# Designing a nanobody against Galdieria thioredoxin

The target, thioredoxin from Galdieria: MAITLTTAEDFEKVVLSESLVVVEFFAEWCSPCQKMEKFLEDLMKDSKYTDKKILFYRINVDTLPGIAKMVGIGAIPTFVCYRDNRKLDESVGASKSSLKKMLKKHM

The starting binder, a nanobody numbered sequentially along its chain: QVQLVESGGGLVQAGDSLRLSCAASGLTSSIDVMGWFRQAPGREREFVASITKSGSIKYGTDSVKGRFAISRDNAKNTMYLQMNSLKPEDTAVYYCAAGVYQNDDVMRTYWGQGTQVTVSS

Co-folded model of the target and the binder:
């Protein structure tokens, strides 16, 4: 399971990583967000991605609205990738192919 | 554009009831899910309840489920939260939220400004 970040401090820490960090912005009442749960679990177990040290996290936009606002999240799910405290890209929507393309591009 | 306006908050005594309303405007007929959230001073915003266009309901905790009832009027694009047996720990700003599916893969979210509910002992 991807780790859900519960504080702004935790978000600020994980995006500093030298590894590629992927953060899903989601909400529990979001049906499209639920479509991606199993897929993310499978990615996190797949050696293609774990061998590249890709780190997966989630932020519930309802519990951390300040972070969601700062990042500019208006549609969910949105996947944002970071490295060394820099936003590299984003994938908006529950698109498995778009997420895979983003990971390929930056990993 | 889309605006959500909460109403019905106020100051009440423990044991009282309140009914919150959330009226949506700037949309026609396709709010797919509406929800209530609350934030007490010094605490994280928490999920209270949601209701889909088809009437499927979720509640955040068992204590809320037994005392609060969410409903919606799709014709008016209005959602309600009936809050019974209020306790001081229910004191919070209550926020209305709406989710609109842009397609099967994307939900856009909209938020109200919040209404204060204060429950005195």
């Amino acid at each position: 399971m991807a780790i859900t970040l519960t504080t702004a401090e935790d978000f600020e820490k994980v995006v500093l990583s030298e590894s590629l960090v992927v953060v899903e912005f989601f909400a529990e009442w979001c049906s499209p967000c639920q479509k991606m749960e199993k897929f993310l679990e499978d990615l996190m177990k797949d050696s293609k991605y774990t061998d590249k040290k890709i780190l997966f996290y989630r932020i519930n936009v309802d519990t951390l609205p300040g972070i969601a606002k700062m990042v500019g999240i208006g549609a969910i799910p949105t996947f944002v990738c970071y490295r060394d405290n820099r936003k590299l890209d984003e994938s908006v929507g529950a698109s498995k192919s778009s997420l895979k393309k983003m990971l390929k591009k930056h990993m | 554009q889309v605006q959500l306006v909460e109403s019905g908050g106020g100051l009440v005594q423990a044991g009282d009831s309140l009914r919150l309303s959330c009226a949506a405007s700037g949309l026609t007929s396709s709010i797919d899910v509406m929800g209530w959230f609350r934030q007490a001073p010094g605490r994280e915003r928490e999920f209270v309840a949601s209701i889909t266009k088809s009437g499927s309901i979720k509640y955040g905790t068992d204590s809320v489920k037994g005392r609060f009832a969410i409903s919606r009027d799709n014709a008016k694009n209005t959602m309600y939260l009936q809050m019974n047996s209020l306790k001081p720990e229910d004191t919070a700003v209550y926020y209305c939220a709406a989710g609109v599916y842009q397609n099967d893969d994307v939900m856009r979210t909209y938020w109200g400004q919040g209404t204060q509910v204060t429950v005195s002992s």

The site spans the target's E28 to P32 segment and nearby K35, a patch from V61 to K69, the G74 to P77 loop, and V92 to A94. Every structure and outcome here is a computational prediction, unconfirmed by experiment. Each round changes binder residues in the running best, which is initially the starting design.

## The CDR3 loop

Problem: Round 1 is G99S/M107F. Binder G99 grazes target W29, while M107 packs against target W29, C30, P32 and I76 and shares a backbone hydrogen bond with I76. What consequence does the pair have for binding?

Solution: Predicted binding becomes far weaker. No reliable pose emerges, so contacts cannot show which change is responsible.

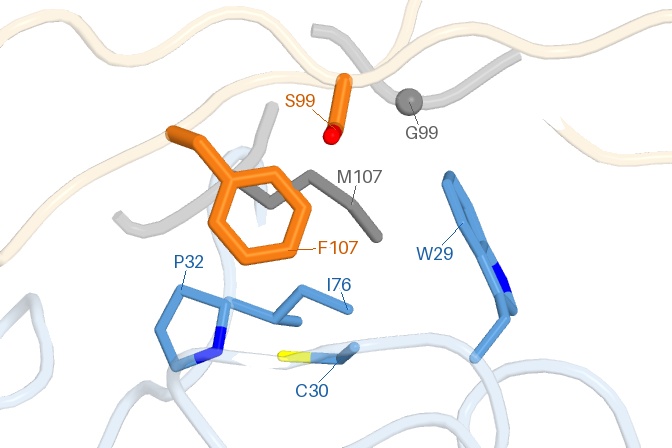
G99S/M107F near target W29, C30, P32 and I76, with old side chains gray, new ones orange and target residues blue. The close-ups each come from a single predicted structure, whose polar contacts are dashed; the text follows the consensus of the predictions, so the two can differ.

Problem: Round 2 is R108Q, at an arginine that only brushes target G74 and A75. How does it change binding?

Solution: It leaves predicted binding about as is, and is not kept. Binder Q108 and T109 both gain hydrogen bonds to the backbone of target G74, perhaps merely replacing bonds to water.

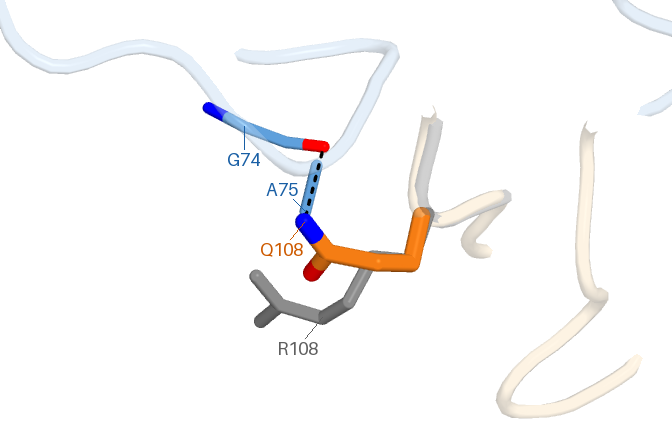
R108Q beside target G74 and A75.

Problem: Round 3 is G99S/V106L. Binder G99 lies lightly against target W29, and V106 against target P32, A75, I76 and G93. Where does the variant land relative to the running best?

Solution: Far below it in the prediction, with no dependable pose. Both side chains grow, so crowding is possible but unproven.

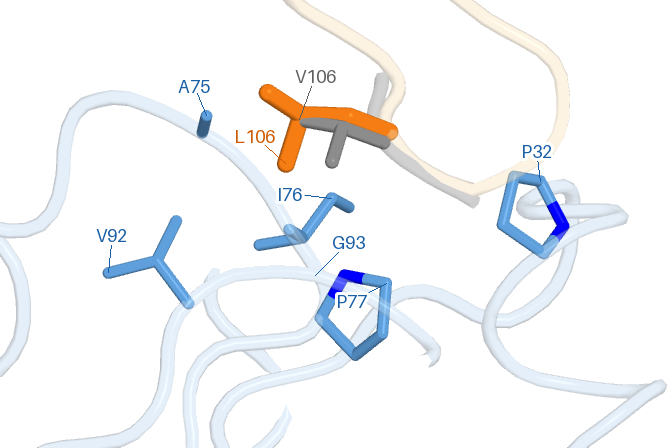
V106L among target P32, A75, I76, P77, V92 and G93.

Problem: Round 4 is G99S alone, replacing the glycine that skims target W29. How does it look for binding?

Solution: Poor; predicted binding deteriorates, and the pose is uncertain. Serine needs more room and allows fewer backbone shapes than glycine, which may not suit the loop in this design.

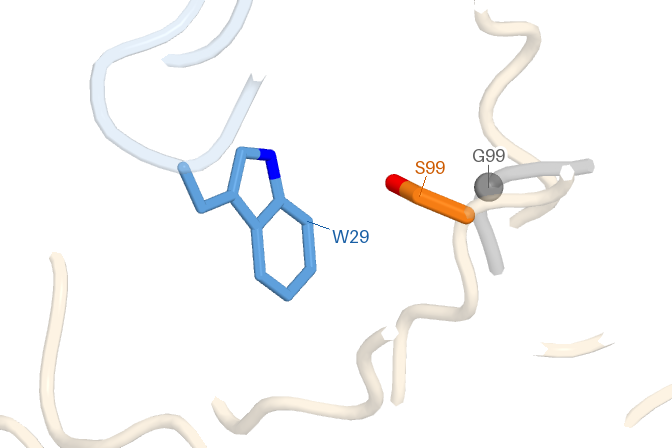
G99S next to target W29.

Problem: Round 5 is Y101R/D105V/M107V. Binder Y101 rests on target P32. D105 forms a salt bridge with target K35 and meets A94 through packing and a backbone hydrogen bond. M107 contacts target W29, C30, P32 and I76. What is the verdict?

Solution: Strongly detrimental in the model, which finds no convincing pose. Removing a ring, an acid and a long hydrophobic side chain together may strip away too much of the interface.

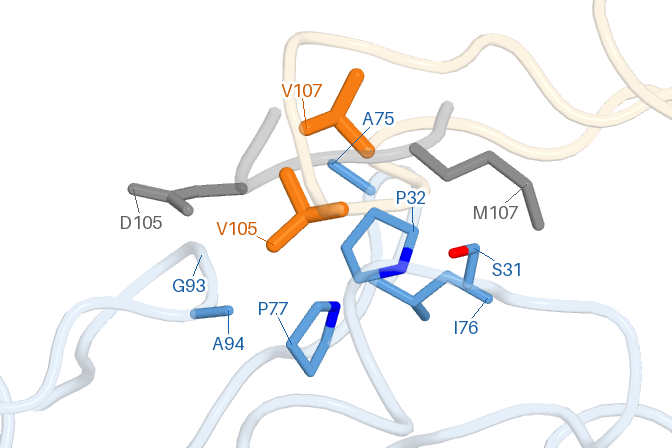
D105V/M107V, overlaid on the earlier design's pose, near target S31, P32, A75, I76 and A94.

Problem: Round 6 is Q102L/M107F. Binder Q102 hardly reaches target A75, and M107 lies against target W29, C30, P32 and I76. What follows for binding?

Solution: Predicted binding is essentially unchanged, and neither change is kept. Binder L102 makes no lasting contact, while F107 reproduces methionine's packing and backbone bond. This hydrophobic spot apparently accepts a ring.

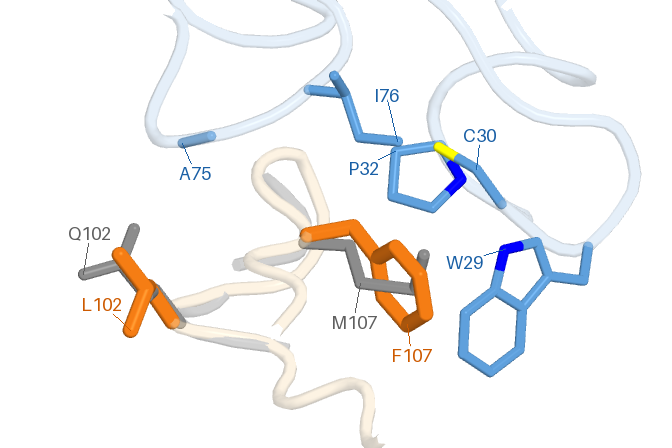
Q102L/M107F with target W29, C30, P32, A75 and I76.

## The patches around target D62 and K35

Problem: Round 7 is G35R/R108K. Binder G35, in CDR1, has no regular target contact, and R108 brushes target G74 and A75. How does the pair change binding?

Solution: It boosts predicted binding, and both changes enter the running best. Binder R35 packs on target W29 and forms a salt bridge with D62, while K108 remains marginal. Elsewhere, binder K58 pairs with target E28 and Y101 hydrogen-bonds to the backbone of target S31. In exchange, binder F37 and A97 leave target W29, M107 leaves C30, and binder R45 approaches the like-charged target K69. Arginine plausibly suits position 35 because its long stem can lie on a ring while its tip reaches an acid, though this round does not isolate it.

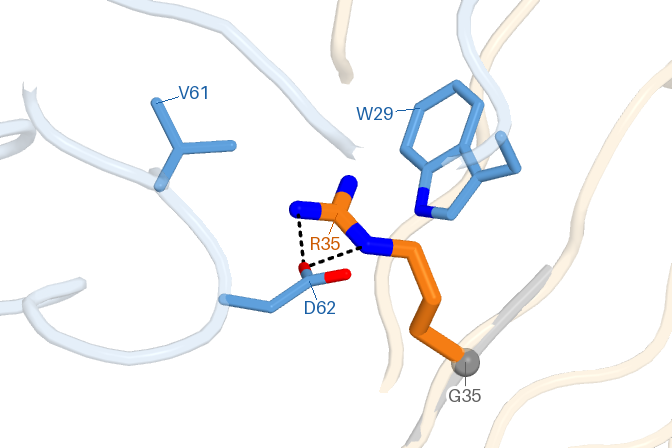
G35R near target W29, V61 and D62, with the old binder overlaid on the new pose.

Problem: Round 8 is R35K/D104F/D105N. Binder R35 engages target W29 and D62, D104 has a backbone hydrogen bond to target K35, and D105 pairs with that lysine and holds target A94. Where does this variant land?

Solution: Far below the running best, as modelled. The new lysine keeps arginine's contacts, N105 still holds target A94, and binder M107 gains packing on target I76. However, F104 only grazes target P32 and K35, and both bonds to K35 disappear. Removing two acids beside a target lysine may be the cost.

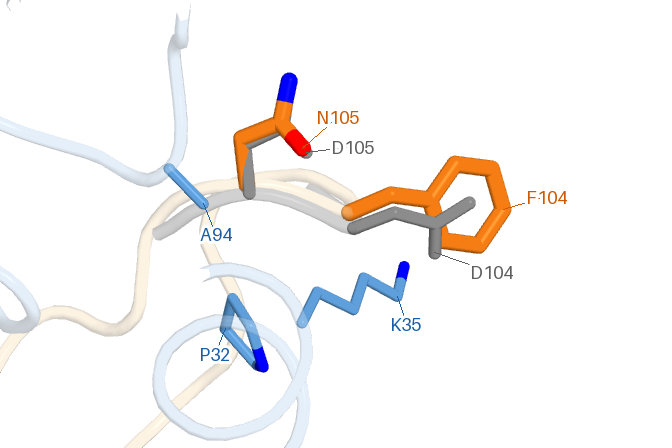
D104F/D105N beside target P32, K35 and A94.

Problem: Round 9 is Y101F/D105R. Binder Y101 packs on target P32 and bonds to the S31 backbone, while D105 engages target K35 and A94. How does this look for binding?

Solution: Very poor; computed binding falls sharply. The P32 and A94 contacts survive, but the S31 bond and the salt bridge go. Placing a positive arginine near target K35 is a likely penalty, although the lost hydroxyl may also matter.

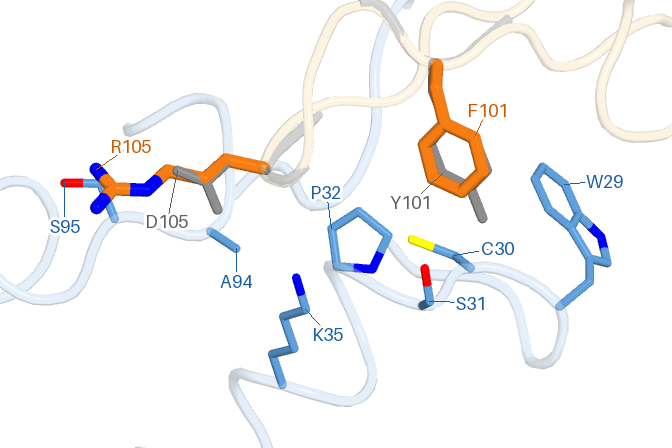
Y101F/D105R near target S31, P32, K35 and A94.

Problem: Round 10 is R35G, removing the binder arginine that touches target W29 and D62. What is the verdict?

Solution: Detrimental, by prediction. Glycine scarcely reaches target W29, the D62 salt bridge vanishes, and the surrounding contact shifts of round 7 reverse. Since binder K108 is still present, this points to R35 as the source of that round's gain.

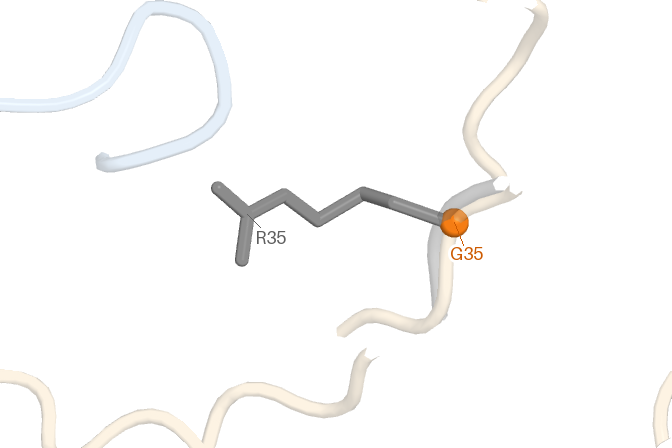
R35G, with the old binder overlaid on the new pose and no target residue close enough to draw.

Problem: Round 11 is V33P/R35Y. Both old binder residues pack on target W29, and R35 also pairs with target D62. What does this do to binding?

Solution: Predicted binding becomes much weaker. Both new residues still touch target W29, Y35 packs on and hydrogen-bonds to D62, and binder Y101 and M107 add packing. A neutral hydrogen bond may be a poor substitute for the salt bridge, or proline may strain the backbone.

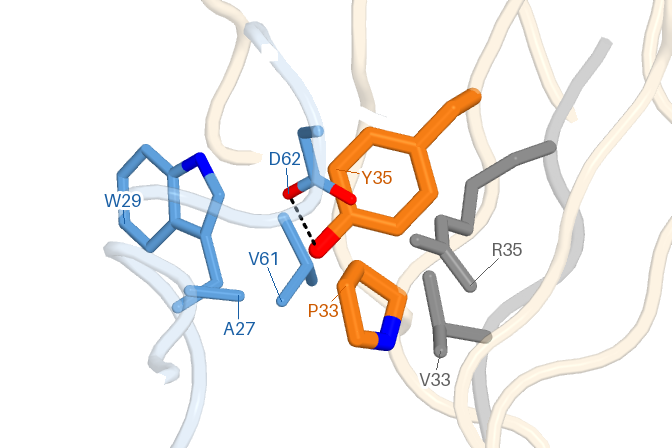
V33P/R35Y with target A27, W29, V61 and D62.

## The surface from target W29 to P32

Problem: Round 12 is S30L/Y101W. Binder S30 has no stable target contact, and Y101 meets target P32 and the S31 backbone. How is binding affected?

Solution: The pair boosts predicted binding and joins the running best. Binder W101 trades the hydrogen bond for packing on both target S31 and P32, and M107 gains packing on target C30 and P32. L30 stays clear of the target. The broader ring may cover this surface better, but an indirect effect of leucine cannot be excluded.

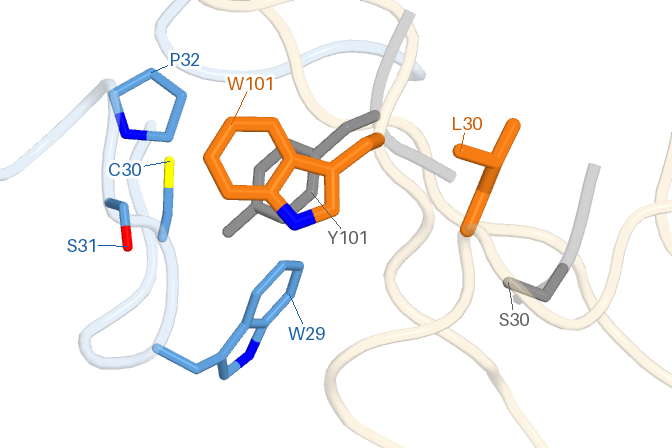
S30L/Y101W with target W29, C30, S31 and P32.

Problem: Round 13 is D32Q/R35K. Binder D32 grazes target W29, while R35 packs on it and pairs with target D62. Where does the variant land?

Solution: About on par in the prediction, so the running best stands. The lysine keeps the D62 salt bridge, though both changed positions lose touch with target W29 and binder W101 loses its packing on target S31 and P32. A positive charge may be what matters most at binder position 35.

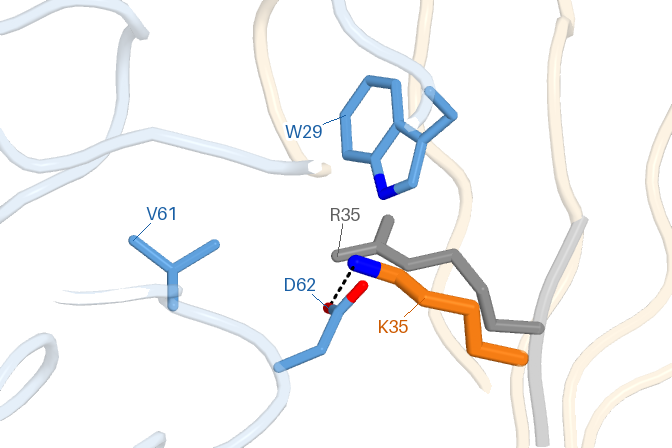
R35K near target W29, V61 and D62.

Problem: Round 14 is G99S, at the binder glycine that still only skims target W29. How does it look for binding?

Solution: Promising: predicted binding improves, and the change is kept. Binder S99 now packs against target W29. The same change hurt in round 4, before S30L, G35R, Y101W and R108K were present. These may have settled the loop or the pose so that a small side chain fits.

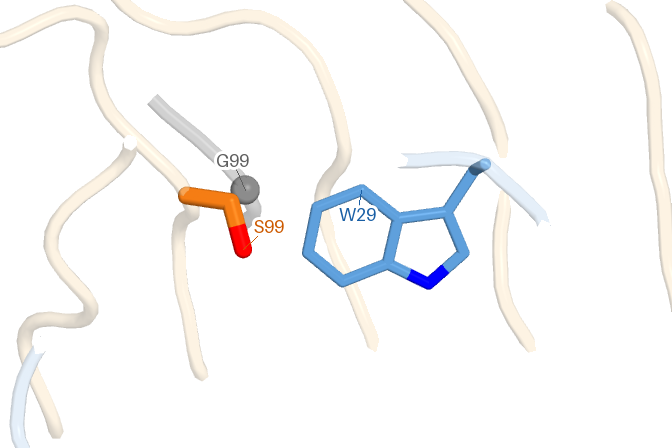
G99S beside target W29.

Problem: Round 15 is R35G/W101L. Binder R35 packs on target W29 and D62 and forms the D62 salt bridge, while W101 sits on target P32. What is the verdict?

Solution: Strongly detrimental in the prediction. Binder L101 still covers target P32, but glycine loses the salt bridge. Binder F37 moves from target P65 to W29, and F47 leaves target D62. The resemblance to round 10 suggests that losing arginine is a major cause.

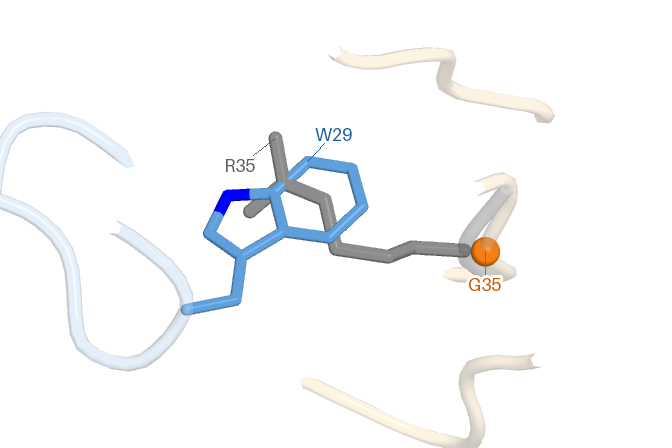
R35G near target W29, with the old binder overlaid on the new pose.

Problem: Round 16 is D32Y/W101L/M107F. Binder D32 now has no consistent contact, W101 rests on target P32, and M107 packs on target W29, C30 and P32 and bonds to the I76 backbone. What is the consequence for binding?

Solution: Predicted binding becomes stronger, and all three changes carry forward. Binder Y32 adds packing on target W29, while L101 and F107 preserve their predecessors' contacts. Binder V106 settles against target A75, I76 and G93, though F37 leaves target D62. Fuller hydrophobic coverage is a plausible reason, but no single change can take the credit.

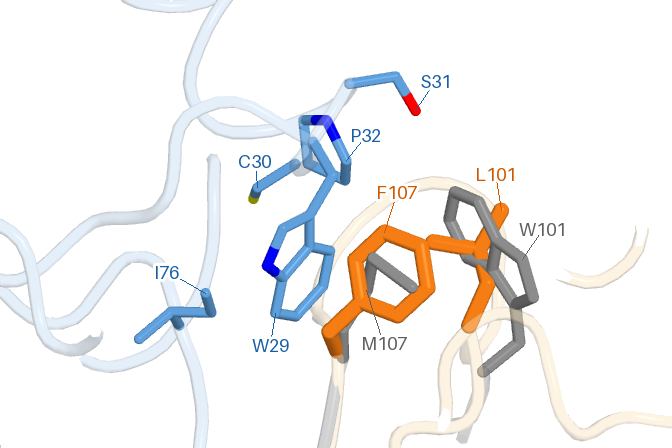
W101L/M107F among target W29, C30, S31, P32 and I76.

## CDR3 along target I76 and A94

Problem: Round 17 is F107Y. Binder F107 lies against target W29, C30 and P32, with a backbone bond to I76. How does the change affect binding?

Solution: It leaves predicted binding roughly as is, and phenylalanine stays. Tyrosine makes the same contacts, and its hydroxyl appears to find no partner.

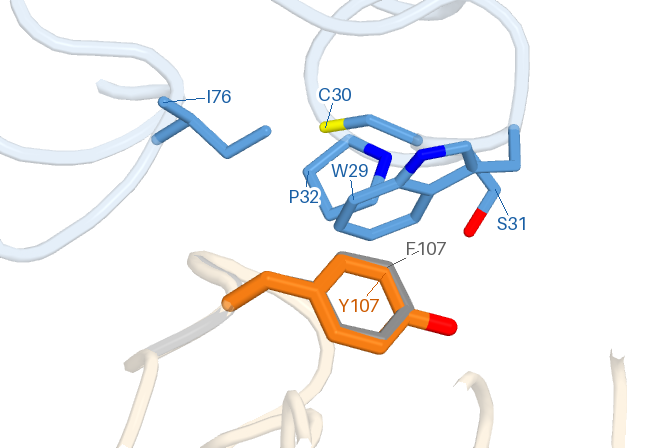
F107Y among target W29, C30, S31, P32 and I76.

Problem: Round 18 is V33F/V106S. Binder V33 packs on target W29, and V106 on target A75, I76 and G93. Where does this variant land?

Solution: Far below the running best in the model, without a trustworthy pose. Phenylalanine might crowd target W29, and serine might give up hydrophobic packing, but the two effects cannot be separated.

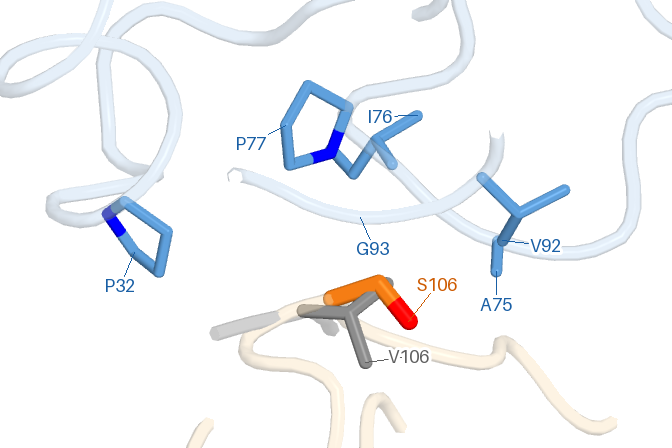
V106S among target P32, A75, I76, P77, V92 and G93.

Problem: Round 19 is Y32T/D105P/F107L. Binder Y32 touches target W29, D105 packs on target A94 and bonds to its backbone, and F107 meets target W29, C30, P32 and I76. How does this look for binding?

Solution: Very poor; predicted binding deteriorates greatly, and no clear pose forms. Two rings are lost, and proline, which restricts the backbone and lacks an amide hydrogen, could disrupt the pairing with target A94.

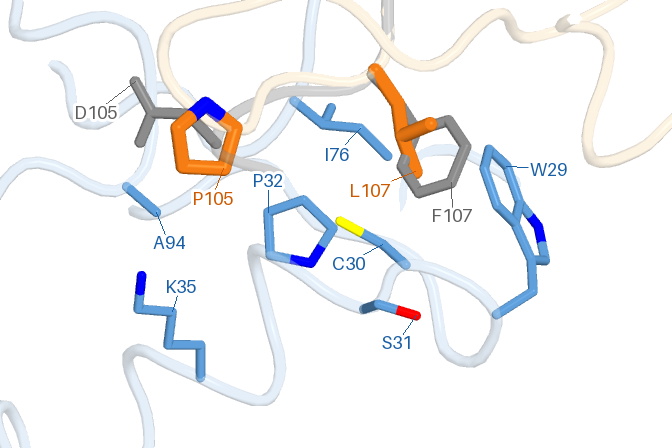
D105P/F107L near target W29, C30, P32, K35, I76 and A94.

## What this target wants from a binder

The best design overall comes from round 16. It carries S30L/D32Y/G35R/G99S/Y101L/M107F/R108K, has a confidently modelled interface, and is predicted to bind far better than the start.

Its sequence: QVQLVESGGGLVQAGDSLRLSCAASGLTSLIYVMRWFRQAPGREREFVASITKSGSIKYGTDSVKGRFAISRDNAKNTMYLQMNSLKPEDTAVYYCAASVLQNDDVFKTYWGQGTQVTVSS

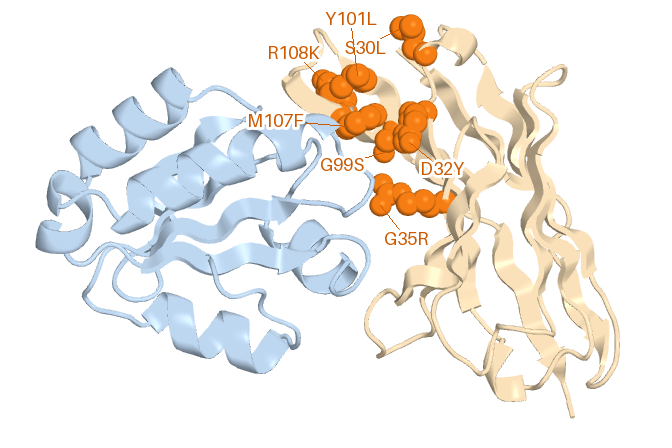
The final complex, with the target pale blue, the binder pale orange and side chains that differ from the start as orange spheres.

The predictions favor close packing around target W29 and P32. Binder Y32, V33, S99 and F107 surround the tryptophan, with serine helping only once other changes are in place. Position 107 takes a sizeable, largely hydrophobic side chain, such as methionine, phenylalanine or tyrosine. Position 101 covers target P32 with an aromatic ring or leucine, and V106 fits against target A75, I76 and G93.

They also favor a long, positive side chain at binder position 35 to pair with target D62, accompanied by binder K58 opposite target E28. Binder residues 105, 107 and 109 secure CDR3 through backbone hydrogen bonds to target A94, I76 and G74, respectively. Aspartate remains the preferred choice at 105, although its salt bridge with target K35 is absent from the final model.

The clearest thing to avoid is glycine at binder position 35. The predictions also disfavor every variant that replaces binder V33, D105 or V106, or that shortens position 107 to valine or leucine, though each of those changes is tested only alongside others.